Nanobody edits against the GpW protein of Selenomonas

Target sequence: MARTVTTVQARLELYYEAERRILAGAQSYTIGNRQLTRANLAEIRKTISQLEDELEALMGKSRGISKRVVFMG

Starting nanobody (both chains are numbered sequentially): QVQLQESGGGLVQPGGSLRLSCAASGRIPSNNLMSWFRQAPGKEREFVATAASNGEPPFYADSVQGRFTVSRDNAKNTVYLQMNSLKPEDTAVYYCAIRQYSRRLGLQRYWGQGTQVTVSS

This is the structural model for those sequences.
């Protein structure tokens, strides 16, 4: 699936739903061909954070200059 | 800040159709996404469909694919949900949401109040 505003948002909503249903007591939630369970909550939360960062970058394309000021050390 | 107002809900027989509307007002950047969610009694809210303002193809949940069509009027900041071939399991409060971005506030998401759709004979 191409990495566009719409596709990133759609994946993000699926992961939000997975988190909500598992926390509400569901045994599992399936995204694509992968079944996610309570054991995957840390991964689900990490994926949500990554998708939010990606969505932010896609929606704020003119932000590129701020990334050039990263100190490495 | 953004306000969302849904309309168009109601009571319809199985197999029928309804068209929902959601108008967004306030400070709305031209690059945004508007989405539909629904919540049936006693169930968690679920995603229904999303449409970006940039003309990308919409995305639909599997349960509504082929029966529902999302569209939008960018000039009015309004999203529509055409619901066809309605089934009793489509009964829910339907919520509109908008996602947008600003450098000051980052990613933002705002919710409407919801509109009731009831599919019953």
């Amino acid at each position: 699936m191409a990495r566009t505003v719409t596709t990133v948002q759609a994946r993000l909503e699926l992961y939000y739903e997975a988190e909500r249903r598992i926390l509400a007591g569901a045994q599992s939630y399936t995204i694509g061909n992968r079944q996610l369970t309570r054991a995957n909550l840390a991964e689900i939360r990490k994926t949500i954070s990554q998708l939010e960062d990606e969505l932010e970058a896609l929606m704020g394309k003119s932000r590129g200059i701020s990334k050039r000021v990263v100190f490495m050390g | 800040q953004v306000q969302l107002q849904e309309s168009g809900g109601g009571l319809v027989q199985p197999g029928g159709s309804l068209r929902l509307s959601c108008a967004a007002s306030g400070r709305i950047p031209s690059n945004n996404l508007m989405s539909w969610f629904r919540q049936a009694p006693g169930k968690e809210r679920e995603f229904v469909a999303t449409a970006a303002s940039n003309g990308e193809p919409p995305f639909y949940a599997d349960s509504v694919q082929g029966r529902f069509t999302v569209s939008r009027d960018n000039a009015k900041n309004t999203v529509y949900l055409q619901m066809n071939s309605l089934k009793p399991e489509d009964t829910a409060v339907y919520y509109c949401a908008i996602r947008q971005y600003s450098r000051r506030l980052g990613l933002q998401r705002y919710w409407g109040q919801g509109t009731q759709v009831t599919v019953s004979s």

Every structure and binding outcome here is a computed prediction, not a measurement.

1. The first reference is the starting nanobody, and the edits are E56N+R103S+L107S. Binder Glu56, in CDR2, hydrogen-bonds to target Thr4, Thr6 and the Val5 and Thr6 backbone. In CDR3, Arg103 has no lasting contact, while Leu107 rests against target Glu52, Leu55 and Glu56. If tested, this design should come out behind the reference. Asn56 still touches target Thr4 and Val5 but keeps only the Val5 backbone bond, Ser103 grazes target Lys61, and Ser107 disengages. Lost bonds and packing may outweigh small gains elsewhere.

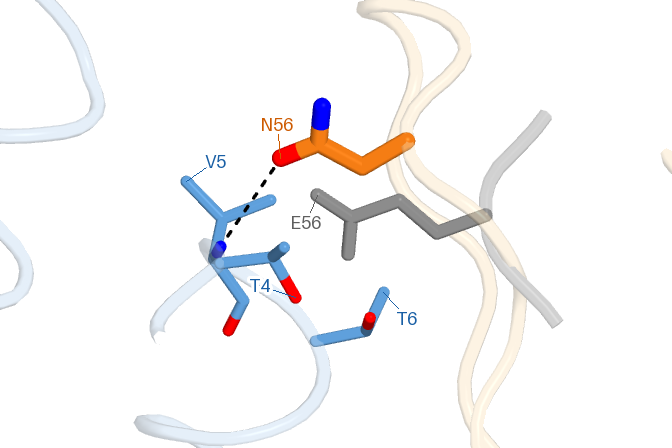
E56N beside target Thr4, Val5 and Thr6, with the old side chain gray, the new one orange and target residues blue. Only one of the repeated predictions is pictured each time, with dashes for its possible hydrogen bonds; a bond that most other predictions lack is treated as absent in the text.

2. L107K changes only the leucine lying against target Glu52, Leu55 and Glu56. The predicted effect on binding is strongly unfavorable. The variant has no reliable placement on the target. Lysine might seem suited to the nearby glutamates, but leucine's branched, nonpolar shape probably matters more than an added charge.

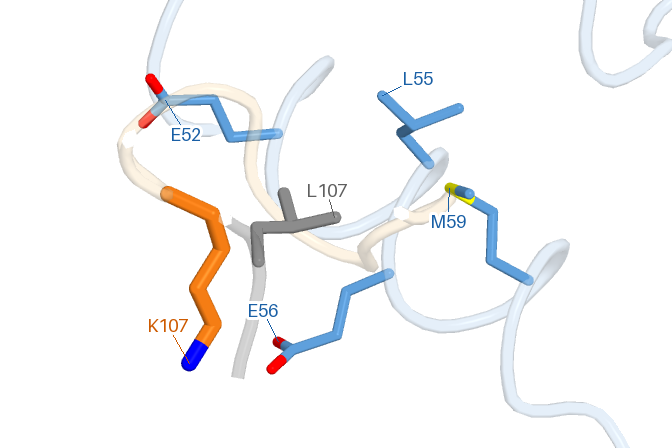
L107K overlaid on the reference pose, near target Glu52, Leu55, Glu56 and Met59.

3. Next is S35N+T50V+F59D+Y101F. Binder Ser35 (CDR1) has no stable contact, Thr50 (CDR2) grazes target Thr6 and Gln9, Phe59 (CDR2) covers target Ala10, and Tyr101 (CDR3) lies along target Glu56, Met59 and Gly60. The computed verdict is strongly destabilizing for binding. No dependable complex emerges. Putting a carboxylate against alanine's methyl group is a plausible cost, though the edits cannot be separated.

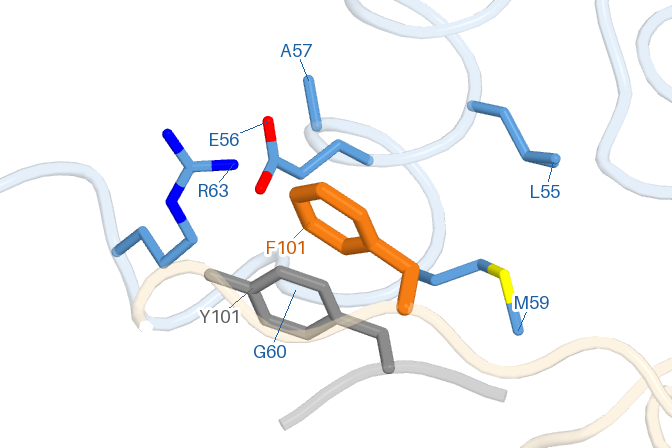
Y101F overlaid on the reference pose, near target Glu56, Met59 and Gly60.

4. N32S+L33S+E56D alters CDR1 and CDR2. Binder Asn32 brushes target Met59, Leu33 sits among target Val5, Gln9 and Met59, and Glu56 bonds to the target's Thr4–Thr6 stretch. In a test, this design should fall far behind the reference. Its position on the target is unresolved. Serine at 33 would leave a largely nonpolar patch uncovered, which is one possible explanation.

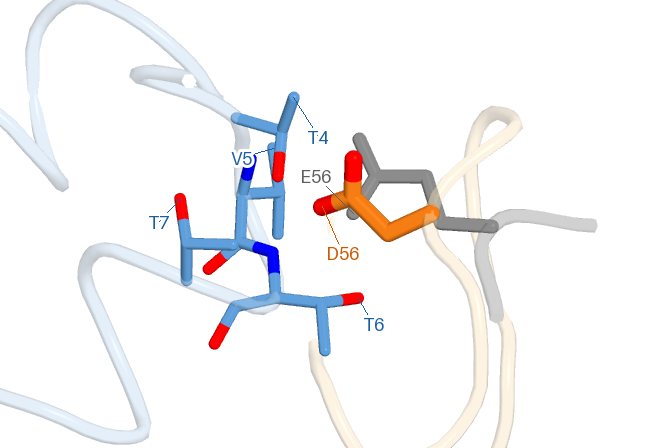
E56D overlaid on the reference pose, near target Thr4, Val5, Thr6 and Thr7.

5. In N31V+S35Y+N54M, binder Asn31 (CDR1) starts with a hydrogen bond to the target Met59 backbone, Ser35 has no regular partner, and Asn54 (CDR2) skims target Val5. Against this target, the combination is predicted to be very unfavorable. No trustworthy arrangement is found. Tyrosine may be too bulky for position 35, but no edit is isolated.

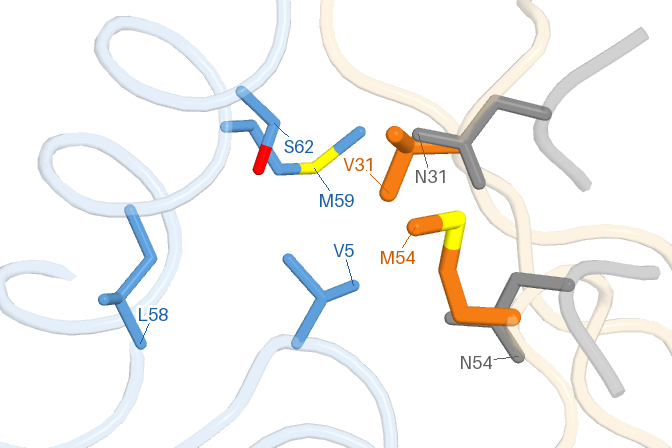
N31V and N54M with target Val5, Leu58, Met59 and Ser62.

6. L33A+R99N+Y101P shortens several interface side chains. Binder Leu33 touches target Val5, Gln9 and Met59. Arg99 (CDR3) hydrogen-bonds to target Gln9 and Tyr16 and leans on Leu55, while Tyr101 spans target Glu56, Met59 and Gly60. The modelled verdict is destabilizing for binding. Ala33 retains only target Gln9, Pro101 only Met59, and Asn99 bonds to target Glu13 instead. That bond probably cannot repay the lost packing.

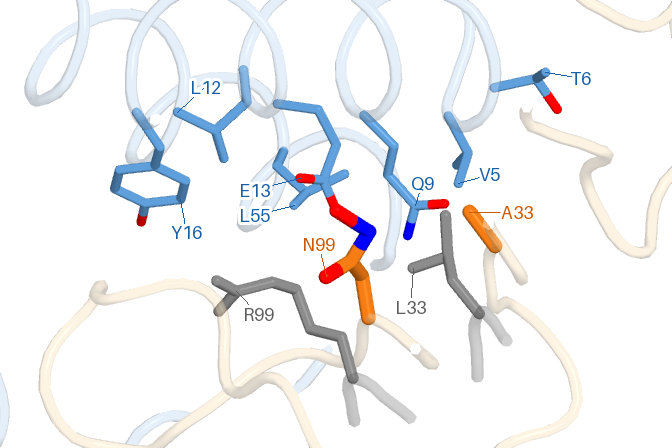
R99N and L33A with target Val5, Gln9, Glu13, Tyr16 and Leu55.

7. The edits are A52M+Y101S+R103Q. Binder Ala52 (CDR2) lightly meets target Val5 and Thr6, Tyr101 covers target Glu56, Met59 and Gly60, and Arg103 is unengaged. If tested, the design should trail the reference by a wide margin. It cannot be placed with confidence. Methionine could crowd position 52, and serine offers the target helix far less surface than tyrosine.

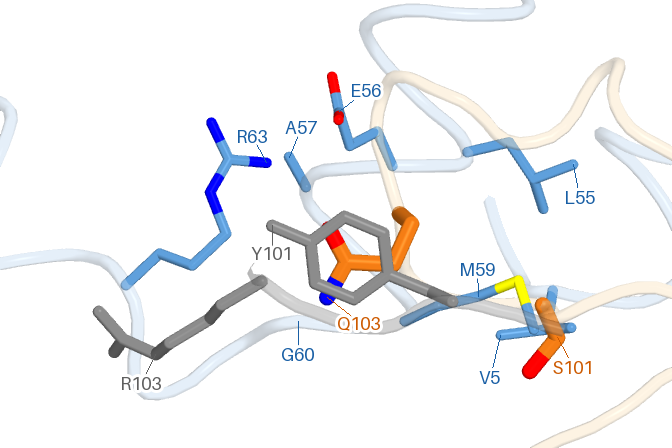
Y101S and R103Q overlaid on the reference pose, near target Glu56, Met59, Gly60 and Arg63.

8. T50S+N54S+F59L stays within CDR2, where Thr50 grazes target Thr6 and Gln9, Asn54 grazes target Val5, and Phe59 rests on target Ala10. The computed effect on binding is strongly unfavorable. No convincing binding mode remains. Each edit is conservative but makes its side chain smaller, so together they may loosen the fit against the target's first helix.

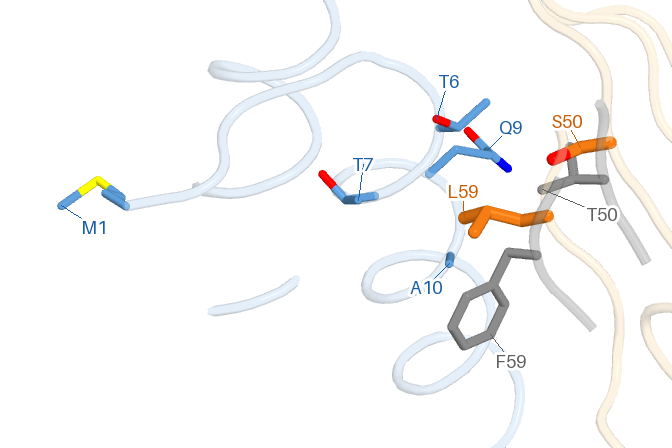
F59L and T50S with target Thr6, Thr7, Gln9 and Ala10.

9. R99M replaces the binder arginine that bonds to target Gln9 and Tyr16 and touches Leu55. The predicted verdict is stabilizing for binding, and this becomes the reference. Met99 loses both bonds and contacts target Leu12. Meanwhile, binder Ser35 gains a hydrogen bond to target Gln9, Leu33 reaches target Leu55, and Asn31 settles against target Met59. A long, uncharged side chain probably suits this leucine-lined spot and lets its neighbors fit more closely.

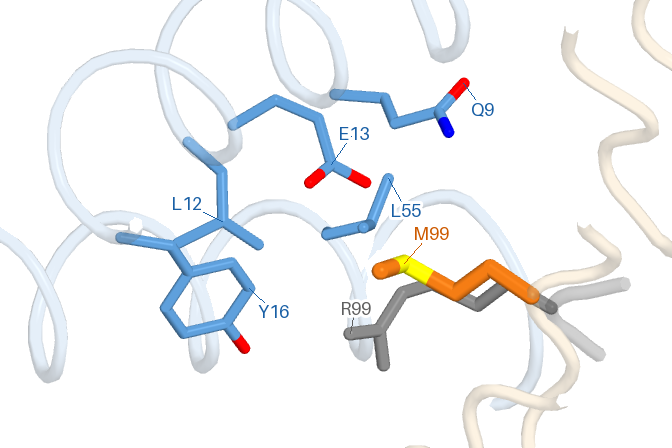
R99M with target Gln9, Leu12, Tyr16 and Leu55.

10. S30G+A52W+E56D+L107E is built on the Met99 reference. Binder Ser30 (CDR1) is unengaged, Ala52 brushes target Val5 and Thr6, Glu56 bonds to their backbone, and Leu107 lies against target Glu52, Leu55 and Glu56. Put to a test, this design should land well behind the reference. The complex is poorly defined. Tryptophan may not fit at 52, and Glu107 would face the target's own acids.

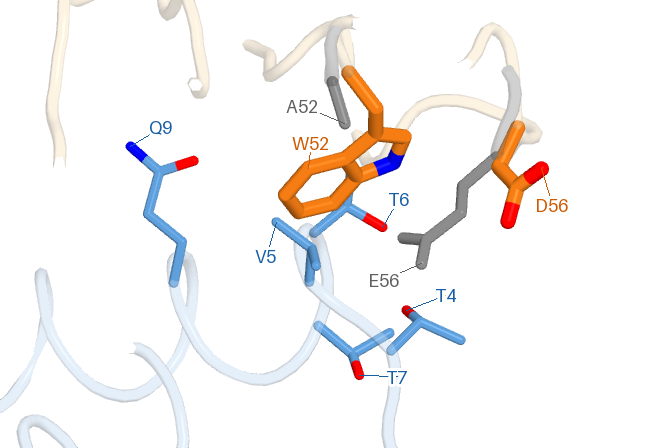
E56D and A52W overlaid on the reference pose, near target Thr4, Val5, Thr6 and Gln9.

11. Next is N31V+E56D+Q100W+Y101I. Binder Asn31 touches target Met59 and bonds to its backbone, while Glu56 bonds to the target Val5 and Thr6 backbone. Gln100 (CDR3) grazes target Met59, and Tyr101 contacts target Glu56 and Met59 through Lys61. The predicted effect is favorable, and all these edits enter the reference. Val31 stays against target Met59, Trp100 only brushes it, Asp56 keeps the Val5 backbone bond, and Ile101 touches target Glu56. Met99 gains contact with target Gln9, but Leu107 leaves its partners. Since more contacts disappear than appear, they do not explain the gain. N31V and E56D were also in designs that fell behind, so those results did not rule them out individually.

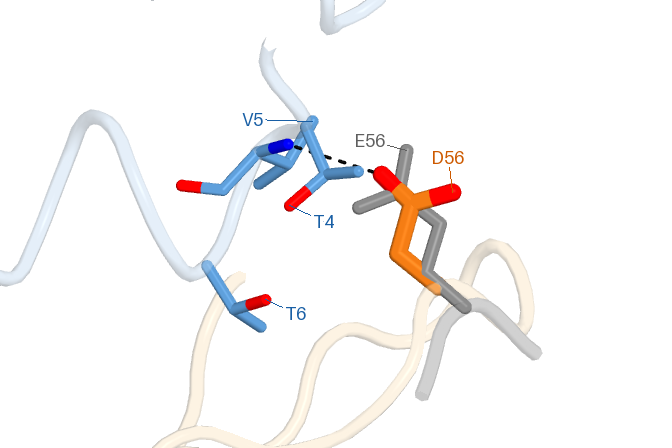
E56D with target Thr4, Val5 and Thr6.

12. S30K changes a CDR1 serine with no lasting target contact. The computed verdict is roughly neutral for binding, and the reference keeps serine. Lys30 finds no partner either, suggesting that this position lies outside the interface.

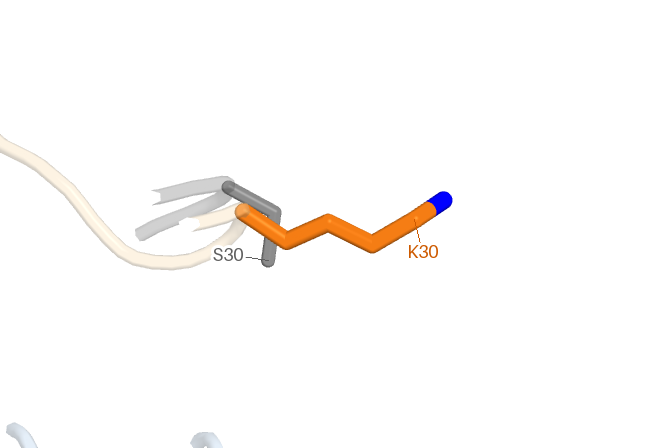
S30K, with no target residue near enough to draw.

13. The edits are L33F+A52F+F59V. Binder Leu33 now sits among target Val5, Thr6, Gln9 and Leu55, Ala52 meets target Val5, and Phe59 covers target Thr6, Thr7 and Ala10. If tested, this design should come out far behind the reference. No reliable pose is obtained. Rings at 33 and 52 may collide around target Val5, while valine at 59 would cover less helix. Keeping side chains hydrophobic is apparently not enough.

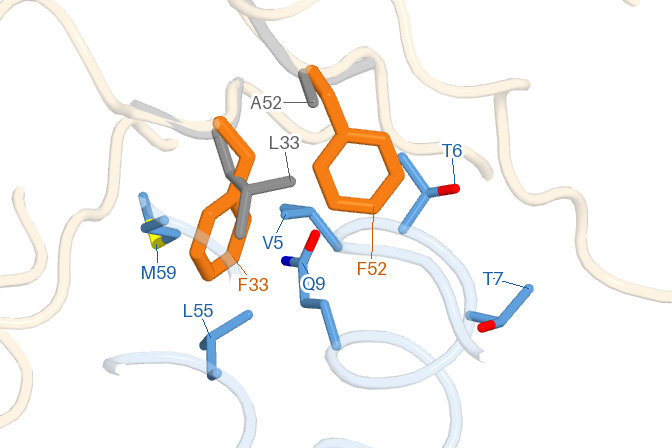
L33F and A52F overlaid on the reference pose, near target Val5, Thr6, Gln9 and Leu55.

14. S30Q+N32F+Q108S concerns the periphery: binder Ser30 and Gln108 (CDR3) have no stable contacts, and Asn32 skims target Met59. The modelled effect on binding is favorable, and the design becomes the reference. The new residues are no more engaged than the old. Elsewhere, binder Glu44 gains a salt bridge to target Arg20, Trp100 closes onto target Met59, and Ile101 reaches target Glu52. The benefit may be indirect, through loop shape, and cannot be assigned to one edit.

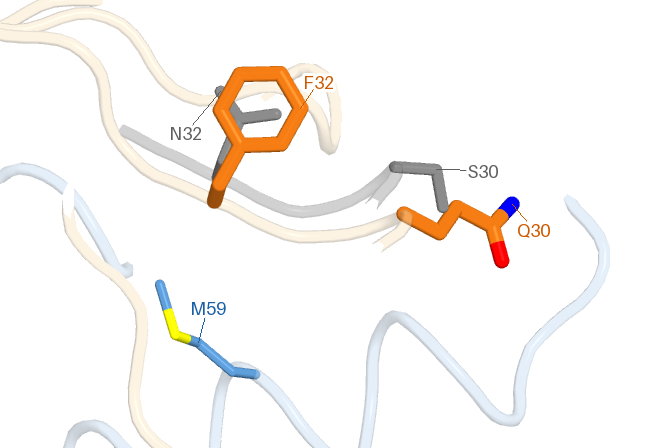
S30Q and N32F with target Met59.

15. V31N+D56E+M99R+W100Q restores starting residues. Binder Val31 contacts target Met59, Ser62 and Arg63, and Asp56 bonds to the target Val5 backbone. Met99 rests against target Gln9, and Trp100 against target Met59. The predicted verdict is strongly destabilizing for binding. No credible placement survives. The remaining edits seem to depend on at least some of these residues, consistent with methionine's advantage in design 9.

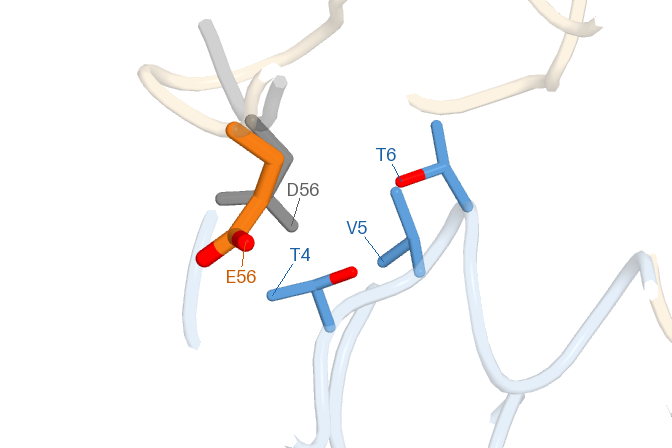
D56E overlaid on the reference pose, near target Thr4, Val5 and Thr6.

16. D56Y replaces the binder aspartate that touches target Thr4 and Val5 and bonds to the Val5 backbone. In a test, this design should rank far below the reference. Tyr56 still touches both residues but loses the hydrogen bond. Backbone NH groups at the start of a helix welcome an acceptor, especially a negative one, which a bulky ring probably cannot position there.

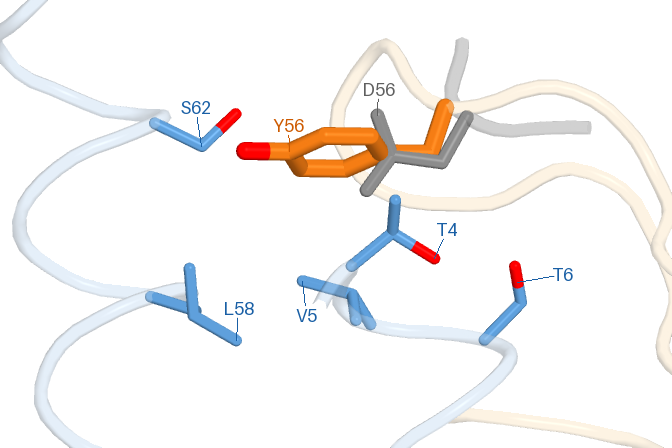
D56Y with target Thr4, Val5, Thr6, Leu58 and Ser62.

17. The edits are S35N+G55E+L107A+R109S. Binder Ser35 hydrogen-bonds to target Gln9, and Gly55 (CDR2) has no regular partner. Leu107 now lies against target Tyr16, and Arg109 (CDR3) forms a salt bridge with target Glu13. The computed effect on binding is very unfavorable. The pose becomes uncertain. Losing the salt bridge and leucine's packing could account for this, as could disturbing Ser35 or the glycine's loop.

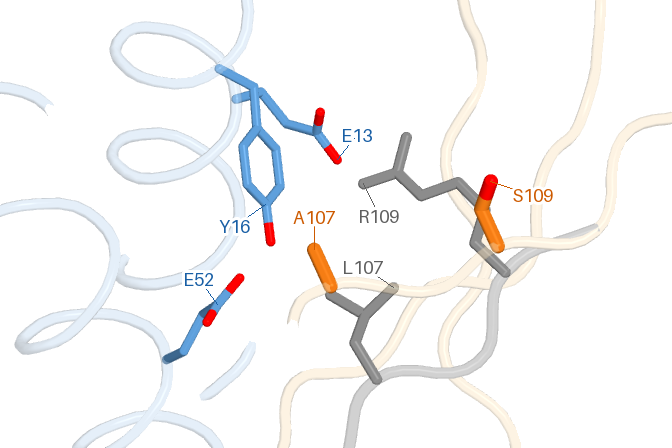
R109S and L107A overlaid on the reference pose, near target Glu13, Tyr16 and Glu52.

Design 14 is the best overall, with a confidently modelled interface and predicted binding far better than the start. It carries S30Q+N31V+N32F+E56D+R99M+Q100W+Y101I+Q108S.

Final sequence: QVQLQESGGGLVQPGGSLRLSCAASGRIPQVFLMSWFRQAPGKEREFVATAASNGDPPFYADSVQGRFTVSRDNAKNTVYLQMNSLKPEDTAVYYCAIMWISRRLGLSRYWGQGTQVTVSS

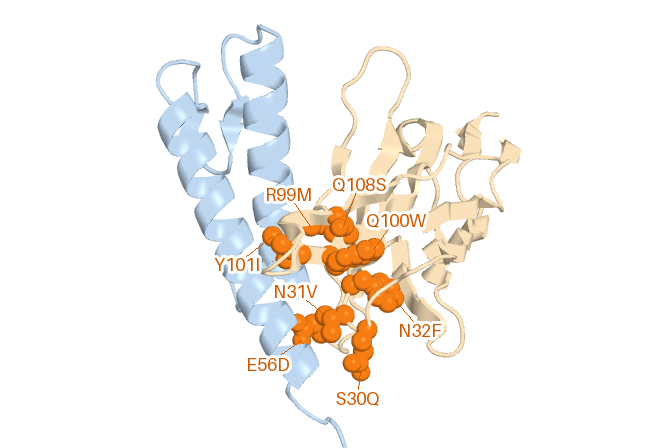
The final complex, with the target pale blue, the binder pale orange and side chains that differ from the start as orange spheres.

The predictions favor a binder that covers both target helices with nonpolar side chains of fitting size. Binder Leu33 spans the helices, touching target Val5, Gln9, Leu55 and Met59, and methionine is preferred to arginine at binder position 99, beside target Gln9. Binder Val31 and Trp100 flank target Met59, and Ile101 lies along target Glu52, Leu55 and Glu56, although these arrived together. Binder Phe59 covers target Thr6, Thr7 and Ala10, Leu107 meets target Tyr16, and framework Phe47 and Phe37 rest against target Ala10 and Glu13.

Polar anchors complete the modelled interface. Binder position 56 appears to need an acceptor for the target Val5 backbone, with aspartate or glutamate serving. The small hydroxyl residues Ser35 and Thr50 bond to target Gln9, while binder Arg109 and Glu44 pair with target Glu13 and Arg20. Binder position 30 is tolerant.

The clearest edits to avoid, each predicted to be costly alone, are lysine at binder position 107 and tyrosine at 56. Evidence from combined edits also argues, less firmly, against enlarging Ser35 or Ala52, resizing Leu33, shrinking Phe59 or Leu107, and removing Arg109.